Designing a minibinder against a DUF4296 domain

How does a small helical protein grip a surface where oily side chains lie among charged ones? Covering the oily groups keeps them from water, but covering a charge is costly unless it finds a partner. That is the problem posed by a helical site on a bacterial DUF4296 domain-containing protein. Every structure and outcome here is computed, not measured.

The target sequence is: MRWHLTSIVVGLAVLTACGGDWNAEDERFAQTYAEILVARELYPDTARGNARVRDILQRSGYSGEEEFRHHFVLLARDPVRLRRVFDSAAARAQRMLADSLRQRPLQR

The starting binder, 71 residues long, is: MSASSIISALKKLAQGSGSPKLRLVIKHIAEDIPHFFDPANGDAASEEERREFERGLQAFIRILEREEEEQ

Predicted complex (target, then binder):
């Protein structure tokens, strides 16, 4: 029996409700945007925040902000997919921020 | 809809209760828009790219507005 099926998707229904499959580019953008959100929250100083964002983009495989913006524009062509990607980014950012707060109490 | 109108709509949505988990995302999208289109950055989006992005964001905003109405 061939299983590239909705049964696996049912276990992950939160990720692929309707409208399209989750792919590697969705994954990359969601993770990258979540890291940027966290960096902006932790380093409100524009200079440090911008340097951190630039580092995040390079580590995530973007050549720079222009490529990241272009990817964002492409996702915006499919607003339902964009909504889903940002839902994932928000959840990741919440987890990362929670982890950062635990580290801050442990750093004496 | 202009960039400033999109930013205003996003800020209003960030103050609402319709998508509380997305509030941080919505806030930062509103902050990203001026950065993406600022010609001082030396890589400002083309007018065609900007219009396409604004159309997509308008549709995204309508999705969020419907979700808020379901509250």
């Amino acid at each position: 029996m061939r299983w590239h099926l909705t049964s696996i998707v049912v276990g992950l229904a939160v990720l692929t409700a309707c409208g399209g499959d989750w792919n590697a580019e969705d994954e990359r953008f969601a993770q990258t945007y979540a890291e940027i959100l966290v960096a902006r929250e932790l380093y409100p100083d524009t200079a440090r925040g911008n340097a951190r964002v630039r580092d995040i983009l390079q580590r995530s495989g973007y050549s720079g902000e222009e490529e990241f913006r272009h990817h964002f524009v492409l996702l915006a062509r499919d607003p339902v997919r964009l909504r889903r990607v940002f839902d994932s980014a928000a959840a990741r950012a919440q987890r990362m921020l929670a982890d950062s707060l635990r580290q801050r109490p442990l750093q004496r | 809809m202009s960039a400033s109108s999109i930013i205003s709509a996003l800020k209003k949505l960030a103050q609402g209760s319709g998508s509380p988990k997305l509030r941080l995302v919505i806030k930062h999208i509103a902050e990203d828009i001026p950065h993406f289109f600022d010609p001082a950055n030396g890589d400002a989006a083309s007018e065609e790219e900007r219009r396409e992005f604004e159309r997509g964001l308008q549709a995204f905003i309508r999705i969020l507005e419907r979700e808020e109405e379901e509250q």

Each variant is built on and compared with the incumbent, the best design so far. Substitutions are always in the binder, and the residues they touch are the target's.

1. What do L24F and F36Y do, given that L24 rests on target L37 and E41, and F36 on R69 and F72? The variant ranks worse. F24 keeps the same partners and Y36 adds target F68, so the contacts do not explain the decline.

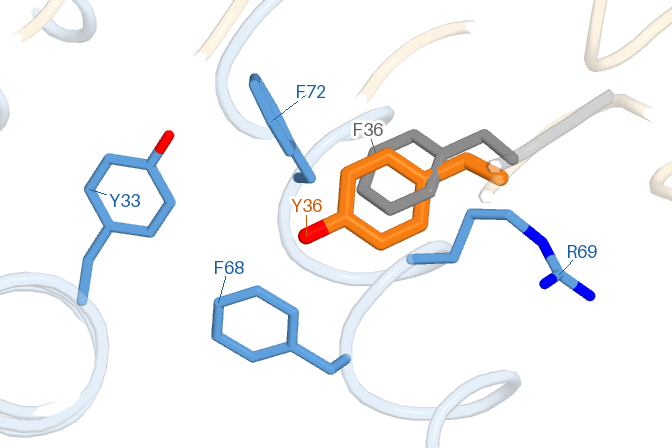
F36Y near target Y33, F68, R69 and F72, with the old side chain gray, the new one orange and the target blue. Here and below, any dashes link polar atoms that lie close in one sampled model; the discussion ignores those that don't recur across predictions.

2. L22 lies against target R83 and F86, and F53 against F72, V73 and A76. How do L22T and F53Q fare? Predicted affinity is far lower, and the binder has no reliable placement. Both substitutions make a hydrophobic contact more polar, probably leaving the target's oily surface poorly covered.

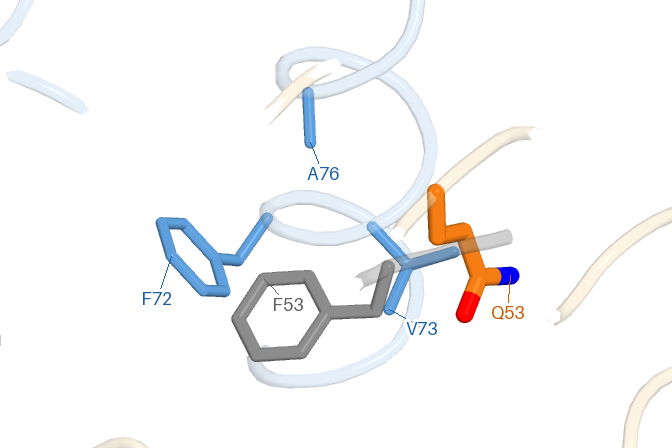
F53Q with target F72, V73 and A76.

3. What about A45S, where the loop touches target R69, together with F60N, whose ring meets L82, R83 and F86? This variant ranks far lower, with no trustworthy model of the complex. Trading a large ring for a small amide is the likelier cause, though the pair is not separated.

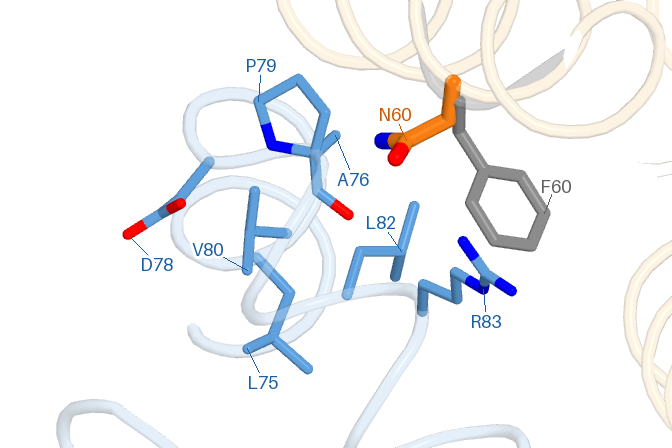
F60N with target residues including P79, L82 and R83.

4. In helix 2, L24 touches target L37 and E41, while V25 touches F86 and A90. What follows from L24Q and V25E? The binder is predicted to bind much more weakly, and its position becomes uncertain. Glutamate may pay heavily for shedding water beside a phenylalanine, and glutamine offers leucine little in return.

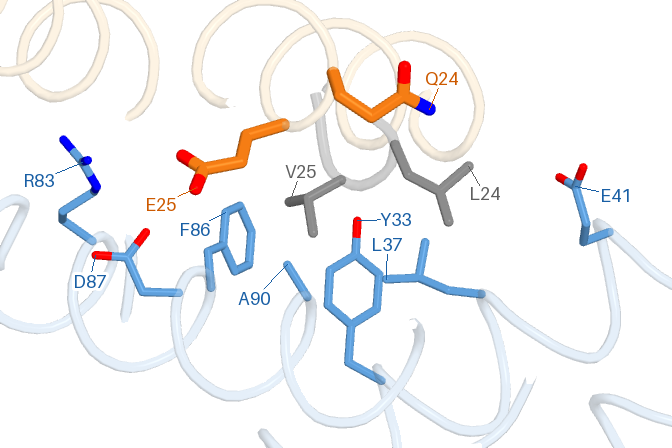
V25E and L24Q with target residues including L37, E41, F86 and A90.

5. H35 hydrogen-bonds to target E65, and E49 hydrogen-bonds to H70 and leans on V73. Where do H35Y and E49T leave us? The variant ranks better and becomes the incumbent. Y35 spreads across target N50, V53, R54 and E65, while T49 only grazes V73. The tyrosine's wider reach may outweigh the lost hydrogen bonds, but either substitution could be responsible.

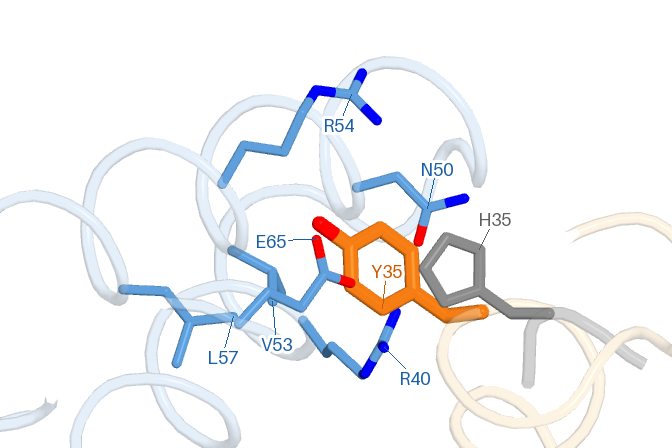
H35Y with target residues including N50, V53, R54 and E65.

6. L24 now meets target E41, A93 and Q94, and F36 meets L57, E65, F68 and R69. What happens with L24M and F36I? Predicted affinity is far lower. M24 touches target L37, E41 and L97, I36 touches only R69 and F72, and binder Y35 loses target R54 and E65. A branched side chain may fill this space less well than a flat ring.

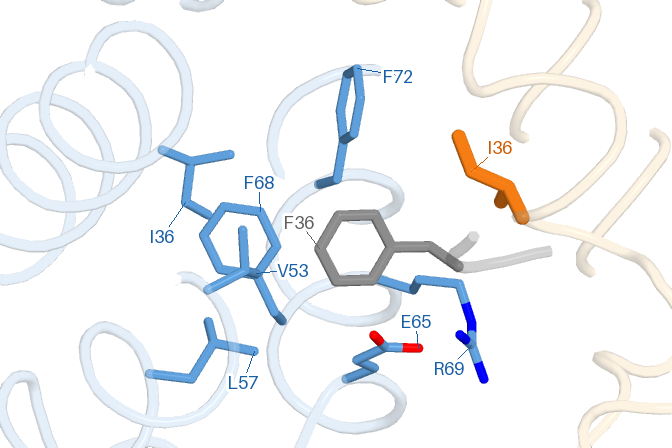
F36I with target residues including L57, E65, F68, R69 and F72.

7. In helix 3, I63 sits on target P79 and V80, and L64 on R83. What is the effect of I63V and L64A? The variant ranks far worse. V63 reaches only P79 and A64 has no lasting contact, suggesting that the shorter side chains leave a gap.

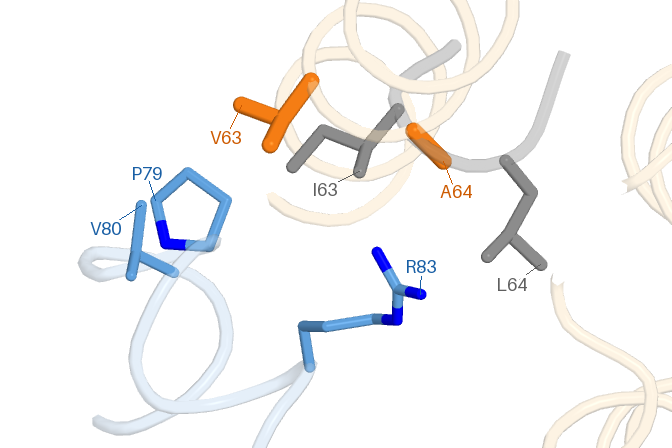
I63V and L64A with target P79, V80 and R83.

8. K27 forms a salt bridge with target E41, and E67 forms one with R83. How does the design respond to K27H and E67Y? It is predicted to bind far worse, with no dependable binding geometry. Tyrosine is neutral and histidine mostly so, which probably costs two charge pairs at once.

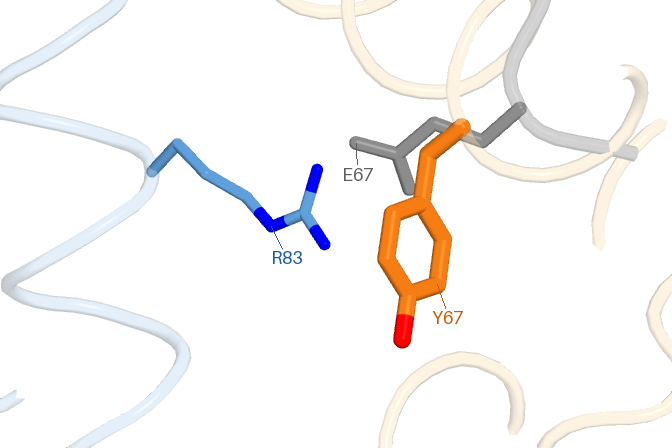
E67Y with target R83.

9. D32 hydrogen-bonds to target Y33, touches F72 and pairs with R40, while E52 touches V73 and pairs with R77. What comes of D32W and E52W? The variant ranks far lower and cannot be placed with confidence. Tryptophan can stack on arginine, but here the lost charges or added bulk seem to matter more.

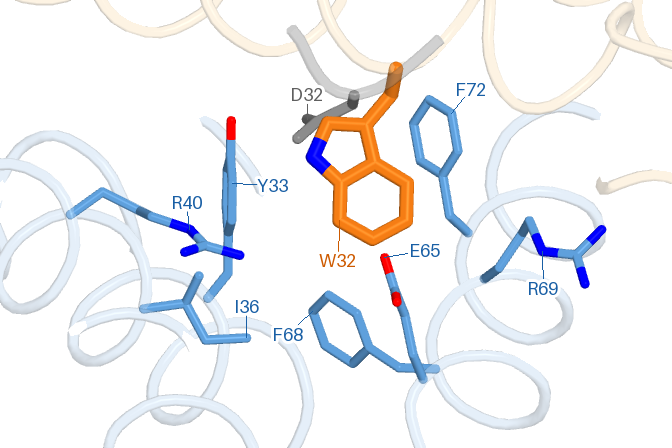
D32W with target residues including Y33, R40 and F72.

10. In the loop, G42 has no regular partner, and the backbone of A44 hydrogen-bonds to target R69. What do G42S and A44L bring? This variant is predicted to bind more tightly and takes over as incumbent. S42 hydrogen-bonds to target E66, L44 brushes V73, and binder K21 gains target A90 and Q94, though L22 and L24 lose some contacts. The new bond or a less flexible loop may help, but neither substitution is tested alone.

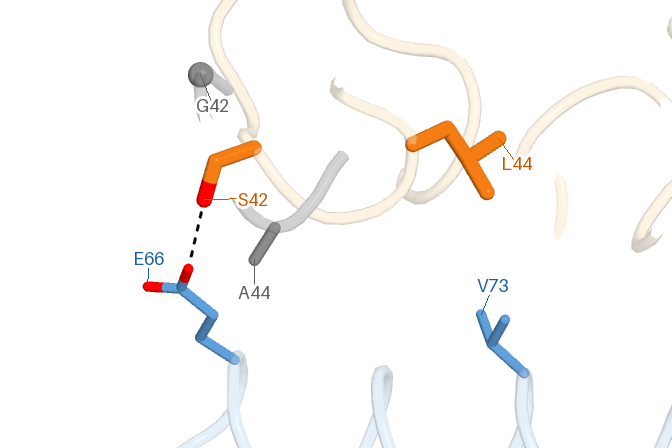
A44L and G42S with target E66 and V73, the old binder laid onto the new pose.

11. R55 makes no consistent contact, and G56 lies just within reach of target A76 and P79. How do R55I and G56L turn out? Predicted affinity is far lower, and no convincing complex emerges. Glycine lets helices approach closely, so leucine may crowd this spot, although I55 could contribute too.

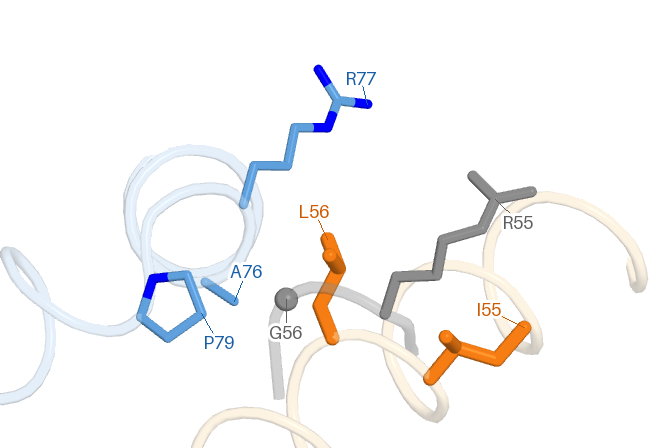
G56L and R55I with target A76, R77 and P79.

12. I33 skims target F72, and D43 forms a salt bridge with R69. What changes with I33V and D43S? The variant ranks about the same, so the incumbent stays. V33 has no stable contact, while S43 hydrogen-bonds to target E66, and binder L44 and L57 settle against target V73 and F72. These gains may offset the lost salt bridge.

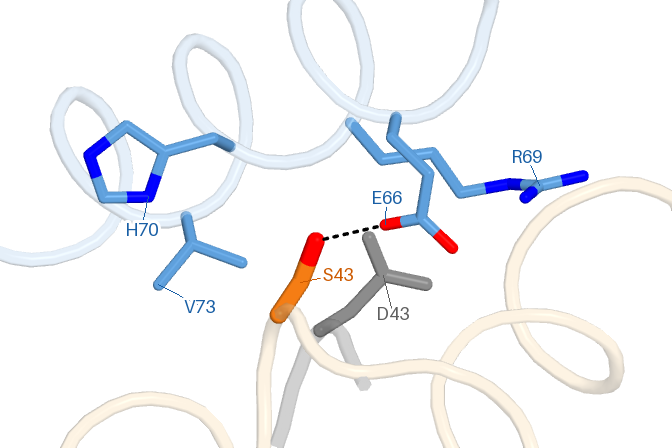
D43S with target E66, R69, H70 and V73.

13. D32 bonds to target Y33 and R40, and I63 touches P79, V80 and R83. What results from D32E and I63A? The binder is predicted to bind far more weakly. E32 keeps the salt bridge but loses the hydrogen bond to Y33, and A63 loses all its partners. As in variant 7, shortening position 63 plausibly leaves a hollow, though the longer acid may share the blame.

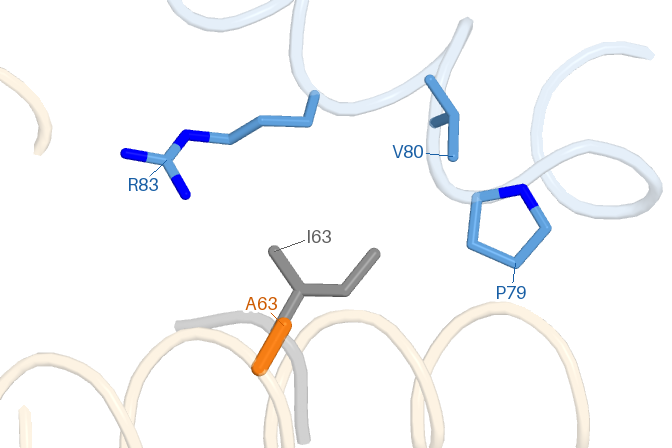
I63A with target P79, V80 and R83.

14. F36 now covers target R69, F72 and V73, and G56 lies near A76 and P79. What if we combine F36L and G56L? The variant ranks far worse. L36 touches target F68, R69 and F72, and L56 presses on A76 and R77, while binder S42 and D43 lose their contacts with target E66 and R69. Added bulk at 56 may push the binder out of position, consistent with variant 11.

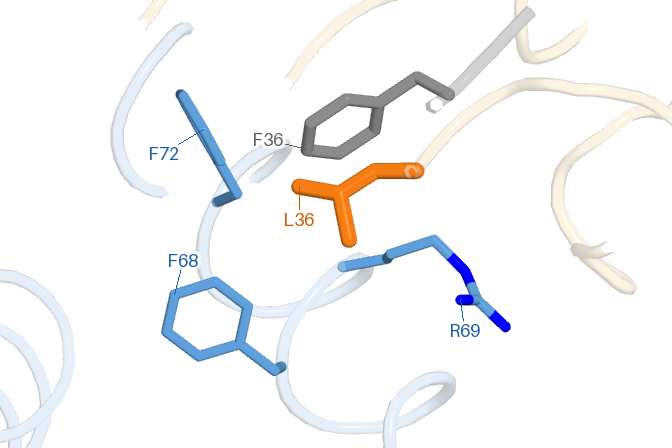
F36L with target F68, R69 and F72, the old binder laid onto the new pose.

15. F36 lies on target R69, F72 and V73, and F53 on F72, V73 and A76. How do F36L and F53L compare with the incumbent? The pair ranks lower. L36 gives up V73, L53 keeps only V73, and the same loop contacts disappear. Leucine probably covers this patch less fully than phenylalanine. Since variant 14 also carries F36L, G56L appears more costly than F53L alongside it.

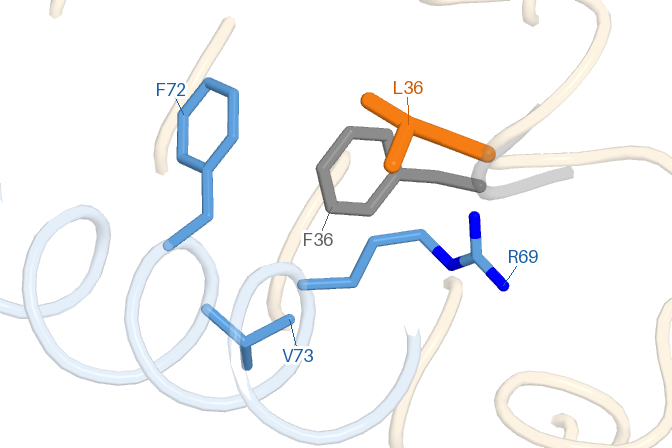
F36L with target R69, F72 and V73.

16. With F53 on target F72, V73 and A76, and F60 on L82, R83 and F86, what do F53W and F60I do? Predicted affinity is far lower, and the binding arrangement is unresolved. Both positions remain hydrophobic, so size and shape seem to matter as well.

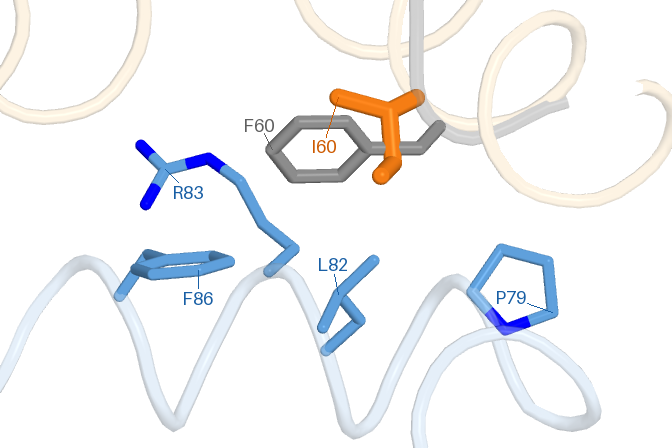
F60I with target P79, L82, R83 and F86, the variant laid onto the earlier design's pose.

The best design overall is variant 10, which carries H35Y, G42S, A44L and E49T, ranks better than the start and has a confidently modelled interface: MSASSIISALKKLAQGSGSPKLRLVIKHIAEDIPYFFDPANSDLASEETRREFERGLQAFIRILEREEEEQ

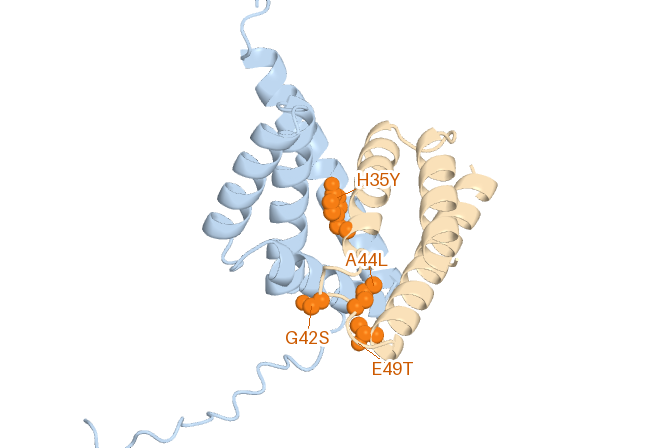
The final complex, with the target pale blue, the binder pale orange and side chains that differ from the start as orange spheres.

What, then, does this target want? Substitutions come in pairs, so advice on single positions is inference. The predictions favor phenylalanine at binder positions 36, 53 and 60, covering target F72, V73, A76, L82 and F86. Around these they favor aliphatic side chains: binder L22, L24 and V25 toward target R83, L37 and F86, and binder I63 and L64 toward target P79, V80 and R83.

They also favor matched charges, with binder K27, D32, E52 and E67 facing target E41, R40, R77 and R83 respectively, and D32 bonding to target Y33 as well. The gains come with binder Y35 plus T49, although Y35's contacts do not persist in the final model, and with S42 plus L44, where serine reaches target E66. The predictions argue against making the hydrophobic contacts polar, replacing the three phenylalanines, shortening position 63, swapping those four charges for rings, and putting bulk in place of binder G56.